# Designing a minibinder for a HicB-like antitoxin

This site mixes greasy side chains, polar backbone and charged groups, and each has a different price for giving up its water. How does a small protein cover such a surface without leaving a polar group stranded? The target is a HicB-like antitoxin domain-containing protein from a toxin-antitoxin system, and the binder has 92 residues. All structures and effects here come from comparing computer predictions of the interface, with nothing measured.

Target sequence: MAKRNTALITKGEKYYVAQCVEPGVVSQGETIDKAKSNLQEAVELYLEGMAGERLPAFSSEVIVYPLEVA

Starting binder: GSKRSYRVQIRFRYKGKPKRLHVEVDDEKFDSDDEILEELLEAIEEVAKVLGFSEEDIEILKRPVAEAFRSNPEDLDEDDGPLSRFIRIRRR

Each trial mutates the running best, initially the starting binder, which the model cannot place on the target with confidence.

## The first helix and second strand

Trial 1 makes K49R in the binder's first helix, where the lysine has no reliable contacts to read. Relative to the running best, it leaves the predicted association about the same. The arginine finds no lasting partner, and the mutation is dropped.

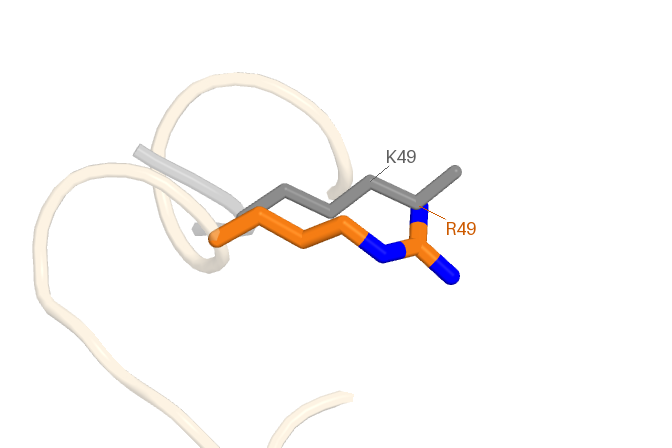
K49R has no target residue near enough to draw; close-ups show old side chains in gray, new ones in orange and target residues in blue. These views use one predicted model apiece and draw its polar contacts as dashes; a bond that most other predictions lack is treated as absent in the text.

Trial 2 combines R20H in the second strand with E39Y and V47A in the first helix, again without known contacts. The computed outcome is a less stable complex. The placement stays uncertain, so contacts cannot explain the loss.

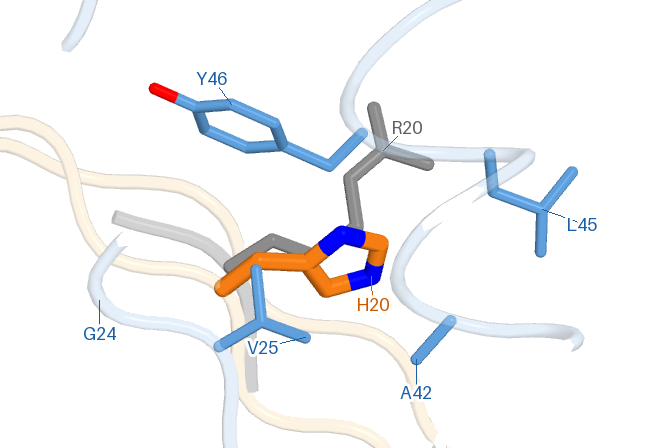
R20H is shown with target G24, V25, A42, L45 and Y46, the old binder overlaid on the new pose.

Trial 3 makes E24V and A43G in the same unplaced binder. The pair is likely a wash. V24 hydrogen-bonds through its backbone to target Q28 and rests on target N38, while G43 grazes target Y15. Neither is kept.

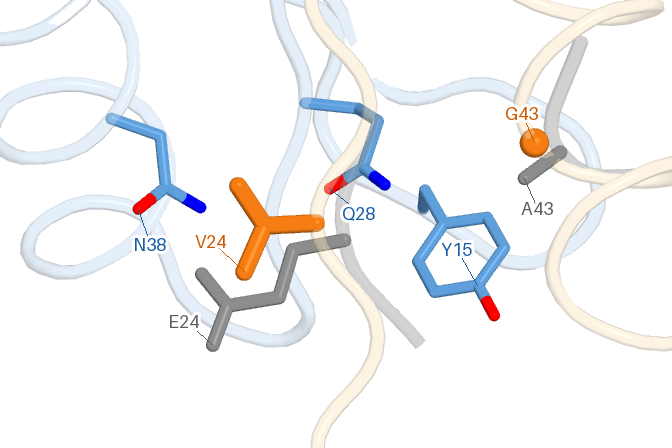
E24V and A43G are shown with target Y15, Q28 and N38.

Trial 4 makes R20L, replacing a strand arginine with no established partner. In the model, it appears to enhance binding greatly. L20 forms backbone hydrogen bonds with target G24 and V26, and its side chain settles against target V25, A42 and Y46. Leucine probably suits this nonpolar pocket, where arginine's charge would be costly to bury, and so lets the strands pair. This becomes the running best.

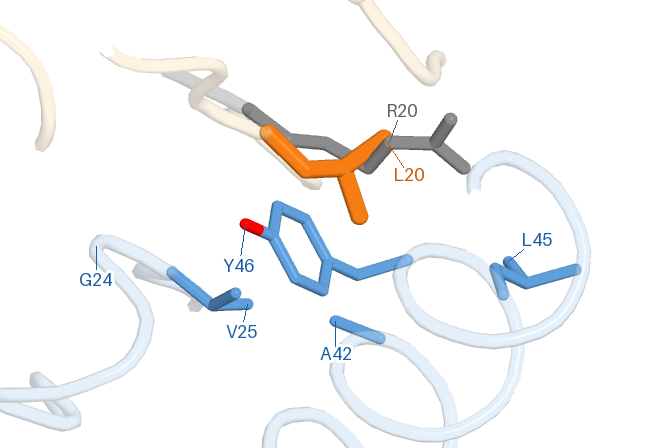
R20L is shown with target G24, V25, A42, L45 and Y46.

## Along the paired strands

Trial 5 makes P18L and V23L. Binder P18 lies against target Y46 and M50, and binder V23 against target Q28. With these mutations, the binder is predicted to bind worse. Both leucines keep those partners, but binder H22 loses a hydrogen bond to target S27, and binder E24 and A43 lose packing. The extra bulk may unsettle the surrounding fit.

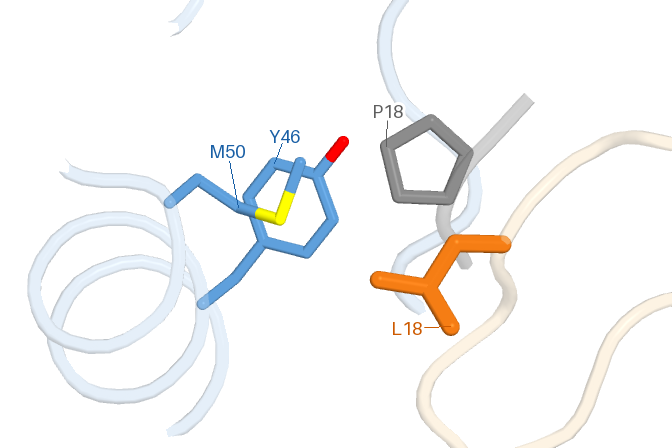
P18L is shown with target Y46 and M50.

Trial 6 makes K19V and H22Y. Binder K19 touches target G24, while binder H22 bonds to target V26 and S27 and contacts target N38 and A42. With both changes, the complex is expected to form more readily. The pose shifts, and V19 only brushes target G24. Y22 keeps the backbone bonds, reaches target L45 and hydrogen-bonds to target E41. A longer ring with a polar tip plausibly suits this mixed surface, though its effect is not isolated. Both mutations join the running best.

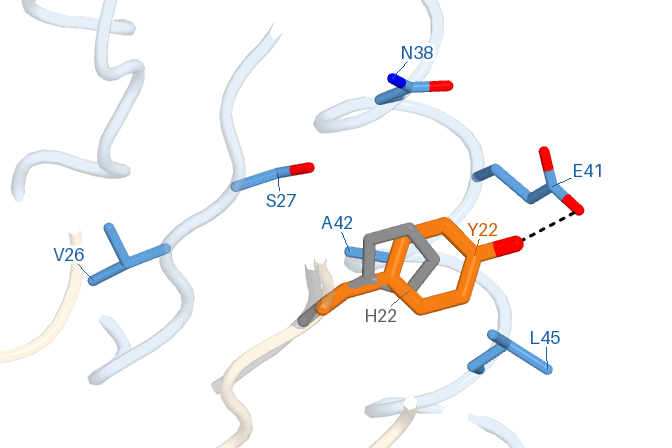
H22Y is shown with target V26, S27, N38, E41, A42 and L45.

Trial 7 makes Y22R and E46N. Binder Y22 holds the contacts just described, and binder E46 lies along target E13, K14 and Y15, bonding to the backbone of the last two. Relative to the running best, the pair greatly weakens the predicted association. No reliable pose remains. Losing the ring is a plausible cause, but the two changes cannot be separated.

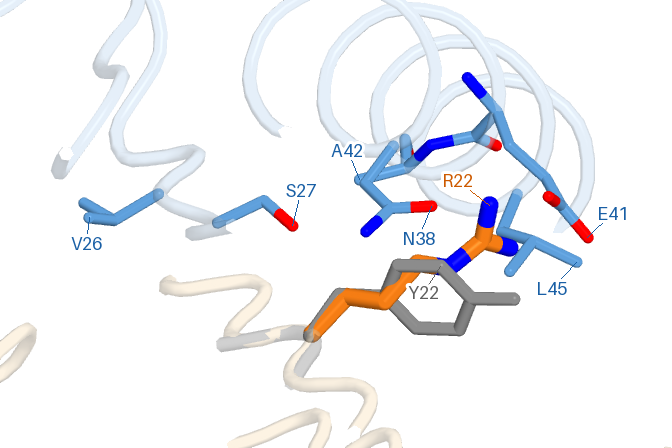
Y22R is shown with target V26, S27, N38, E41, A42 and L45, the variant overlaid on the earlier pose.

## The helix face and the strands beside it

Trial 8 makes Q9H, E39K and A43P. Binder Q9 touches target L45, binder E39 forms a salt bridge with target K14 and a hydrogen bond with target Y15, and binder A43 sits against target Y15 and Q28. The computed outcome is a severely destabilized complex, which the model can no longer place confidently. K39 could repel the target lysine, and proline could distort the helix.

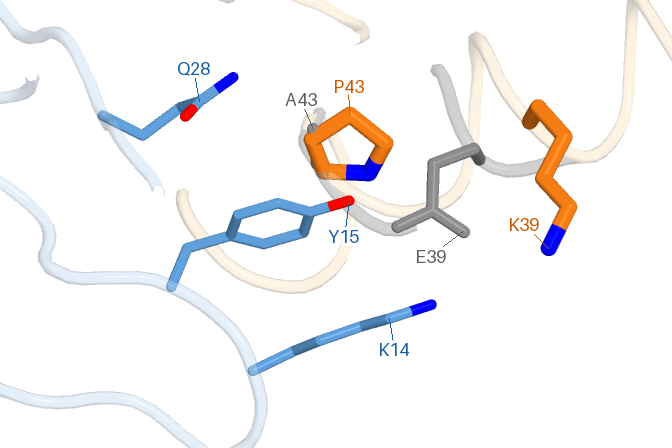
A43P and E39K are shown with target K14, Y15 and Q28.

Trial 9 makes V19L and Y22H. Binder V19 skims target G24, and binder Y22 spans target N38, E41, A42 and L45. The pair is likely a setback. L19 sits more firmly on target G24, but H22 reaches neither target E41 nor L45, and binder P18, V47 and V50 lose packing. The shorter ring may cover this surface less well.

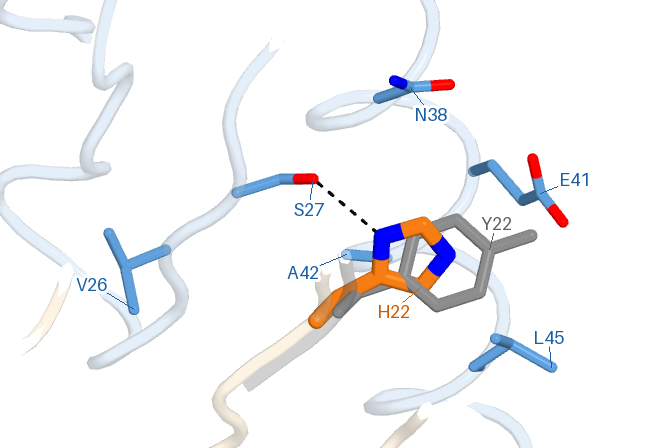
Y22H is shown with target V26, S27, N38, E41, A42 and L45.

Trial 10 makes R7Y, Y22H and A43G. Binder R7 forms a salt bridge with target E41, which binder Y22 also contacts, and binder A43 rests on target Y15 and Q28. As modeled, the set appears to impair binding. The pose moves: Y7 hardly reaches target E41, H22 misses target L45, and G43 has no persistent contact. Any of these losses could contribute.

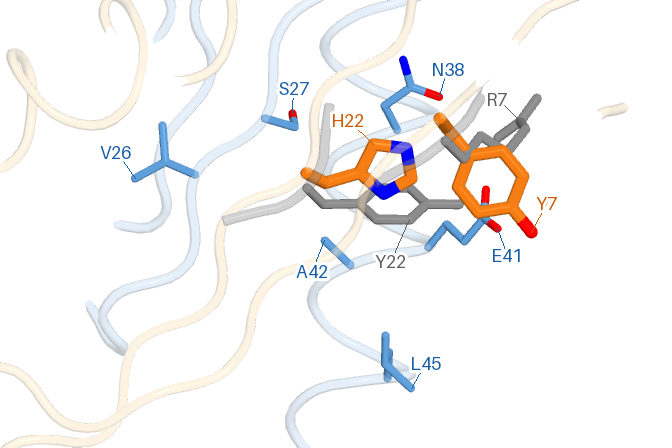
Y22H and R7Y are shown with target V26, S27, N38, E41, A42 and L45.

Trial 11 makes Q9V and R11W in the first strand. Binder Q9 touches the side of target L45, and binder R11 hydrogen-bonds to its backbone. The binder ends up, by prediction, binding about as well as before. V9 keeps its partner, and W11 lies on target G49 and M50, perhaps repaying the lost bond with packing. The running best stands.

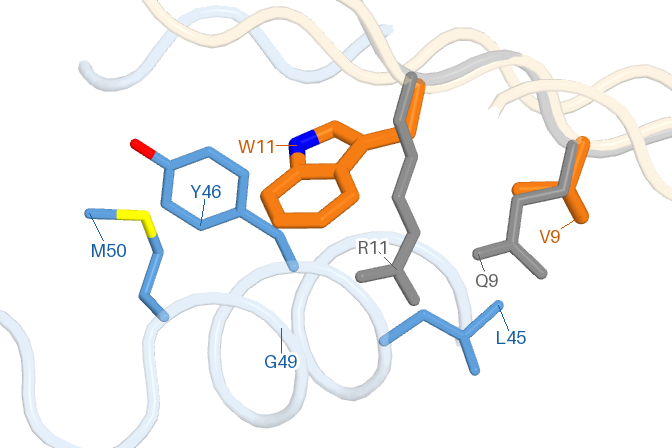
R11W and Q9V are shown with target L45, Y46, G49 and M50.

Trial 12 makes K29R, E42G and E46P. Binder K29 pairs with target E30, binder E42 grazes target K14, and binder E46 grips the target's E13 to Y15 loop. The complex is expected to form about as readily, and the set is not kept. R29 retains the salt bridge, G42 loses touch, and P46 contacts target V17 instead. Binder V50 gains target V26, while binder V23 and A43 leave target Q28. The contacts do not explain why two helix-breaking residues are tolerated.

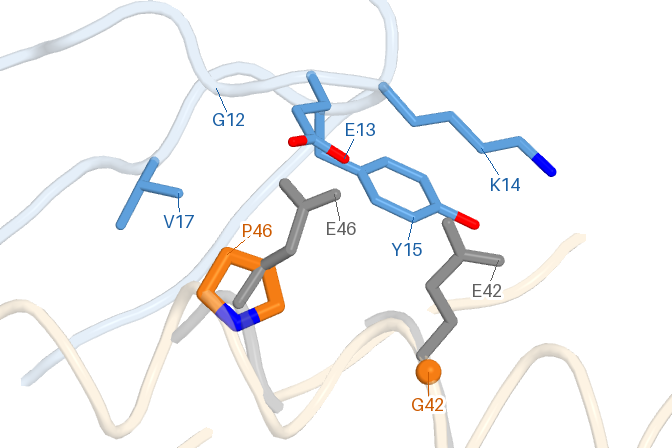
E46P and E42G are shown with target G12, E13, K14, Y15 and V17.

## The sheet and the target's helix

Trial 13 makes R7G at the binder arginine that pairs with target E41. Relative to the running best, it weakens the predicted association. G7 has no lasting contact, binder Y22 loses its bond to target E41, and acidic binder E24 now lies near that glutamate. The target's charge may be left uncompensated, and glycine may also loosen the strand.

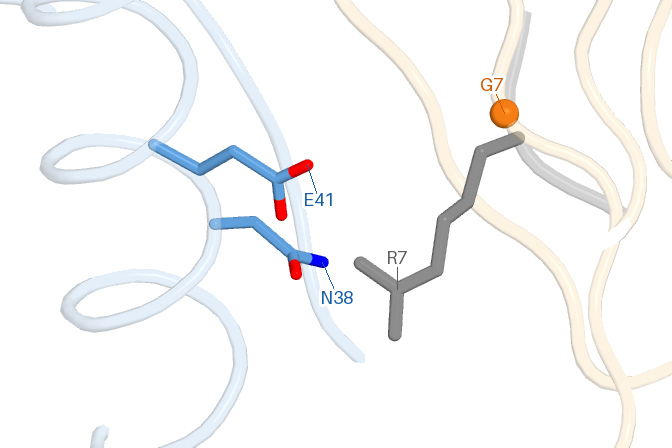
R7G is shown with target N38 and E41.

Trial 14 makes L20M and D26E. Binder L20 fills the pocket at target V25, A42 and Y46, and binder D26 sits near the like-charged target E30. The computed outcome is an essentially unchanged complex, so neither is adopted. M20 keeps leucine's contacts, suggesting that the pocket accepts either nonpolar chain. Binder E26 still faces a like charge.

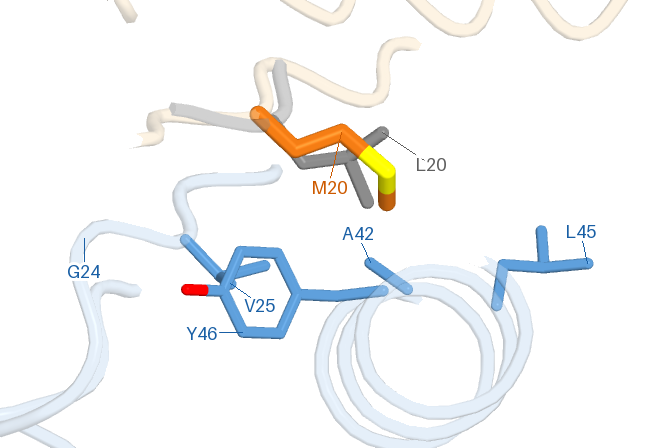
L20M is shown with target G24, V25, A42, L45 and Y46.

Trial 15 makes L21Q, where the binder's leucine rests on target V26. This is likely a major setback. Q21 still touches that valine, but binder L20, V47 and V50 lose packing on target V25, S27 and Q19, respectively. A polar amide probably fits poorly in this greasy spot and disturbs both strand and helix.

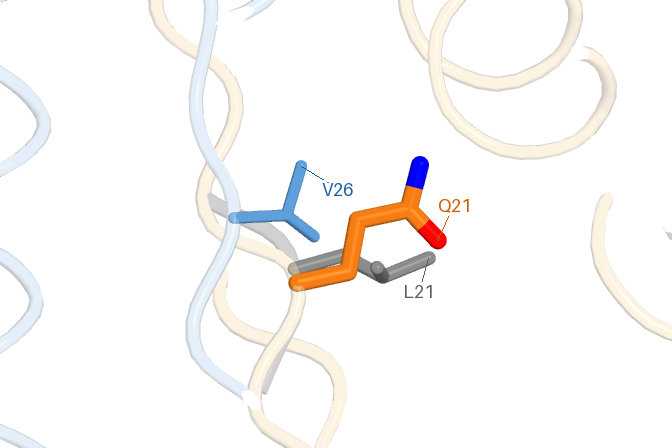
L21Q is shown with target V26.

Trial 16 makes R11A and K29R. Binder R11 bonds to the backbone of target L45, and binder K29 pairs with target E30. In the model, the pair appears to impair binding. R29 keeps the salt bridge, whereas A11 reaches nothing consistently. With tryptophan tolerated earlier, position 11 seems to need a long or large side chain.

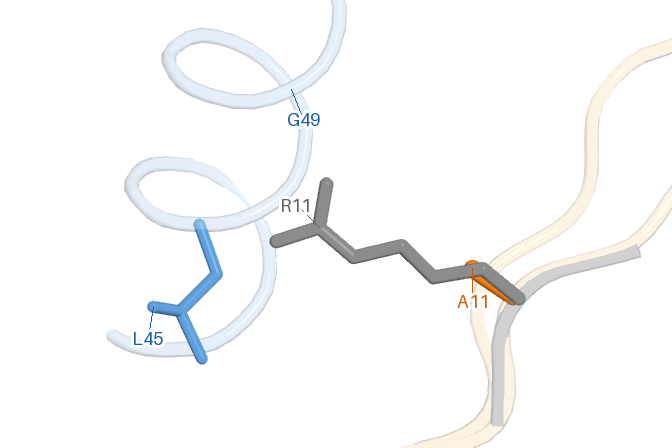
R11A is shown with target L45 and G49.

Trial 17 makes R7D and Q9V, at the binder residues contacting target E41 and L45. The binder is predicted to bind about as well as before, and the running best stays. D7 brings a like charge near target E41, and V9 only skims target L45. However, binder R90 now forms a salt bridge with that glutamate, which may supply the compensation missing with R7G.

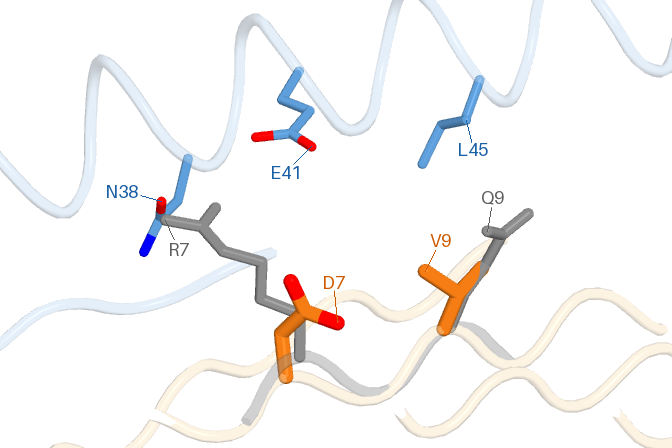
R7D and Q9V are shown with target N38, E41 and L45.

## The charged rim

Trial 18 makes E24V, E45R and A68L. Binder E24 hydrogen-bonds to target N38 and, through its backbone, to target Q28; binder E45 and A68 have no regular partners. With all three, the complex is expected to form more readily. V24 keeps the backbone bond and leans on target N38, R45 pairs with target E13, and L68 makes no stable contact. Binder R11 also gains target E53 and L55, and binder R13 bonds to the backbone of target A51. Removing acids near an acidic surface may help, though no single mutation can be credited. All three enter the running best.

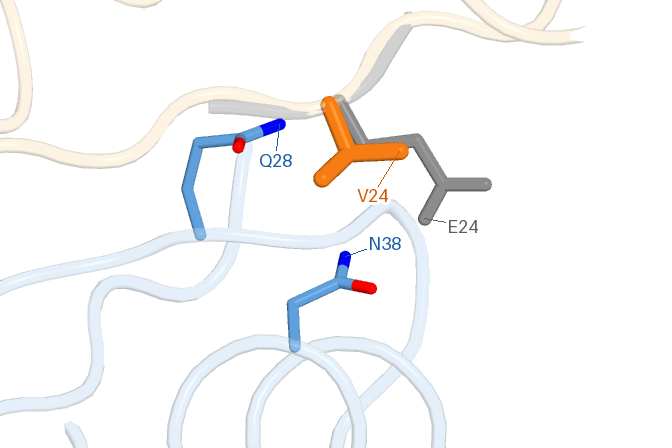
E24V is shown with target Q28 and N38, the old binder overlaid on the new pose.

Trial 19 makes R13E, Y22H and D57E. Binder R13 bonds to the backbone of target A51 and E53 and lies on target L55. Binder Y22 covers the target helix, and binder D57 touches target F58 and S60. Relative to the running best, the set weakens the predicted association. E13 on the binder keeps only its backbone pairing with target P56 and F58, H22 misses target L45, and E57 keeps its partners. The first two changes look the likelier causes.

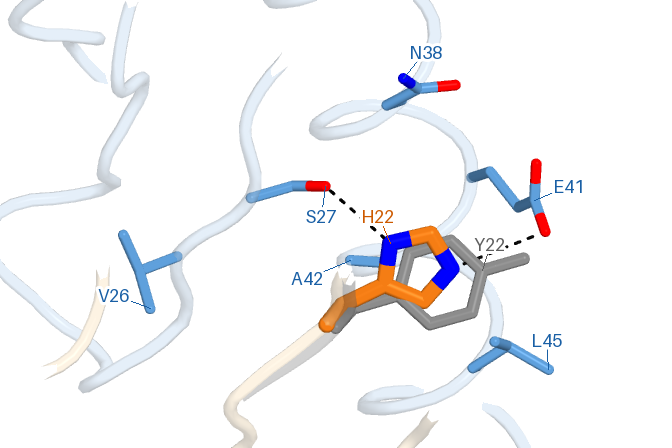
Y22H is shown with target V26, S27, N38, E41, A42 and L45.

## What the target wants

The best design overall comes from trial 18 and carries K19V, R20L, H22Y, E24V, E45R and A68L. It has a confidently modeled interface and is predicted to bind far better than the start.

Final binder: GSKRSYRVQIRFRYKGKPVLLYVVVDDEKFDSDDEILEELLEAIREVAKVLGFSEEDIEILKRPVAELFRSNPEDLDEDDGPLSRFIRIRRR

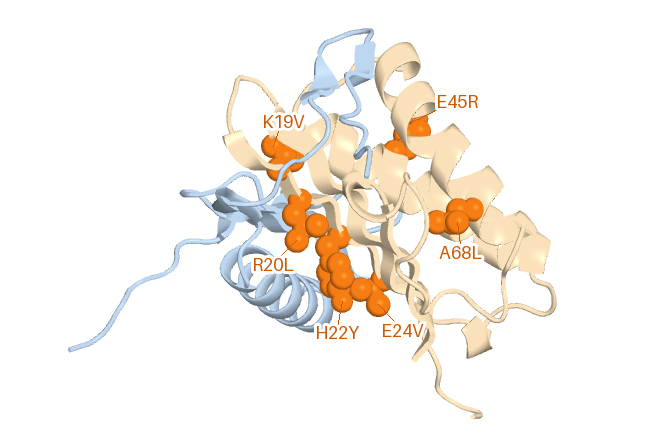
The final complex shows the target in pale blue, the binder in pale orange and the mutated side chains as orange spheres.

The predictions favor a binder strand paired with the target's G24 to Q28 backbone and anchored by nonpolar side chains. The clearest evidence is at binder position 20, where leucine or methionine fits, and position 21, where leucine far outperforms glutamine. Tyrosine is favored at binder position 22, although every comparison there includes other mutations. A further patch around target F58, contacted by binder F12, Y14, F53, I60 and L61, is largely untested.

Around this core, the predictions lean toward complementary charges: a binder arginine near target E41, binder R45 near target E13, and binder E39 near target K14. Long side chains at binder positions 11 and 13 reach the target's L45 to L55 stretch. Avoid charged or polar residues at binder positions 20 and 21, and avoid trimming position 7 to glycine. On weaker evidence, also avoid shortening position 11 or 22, or enlarging positions 18 and 23 together.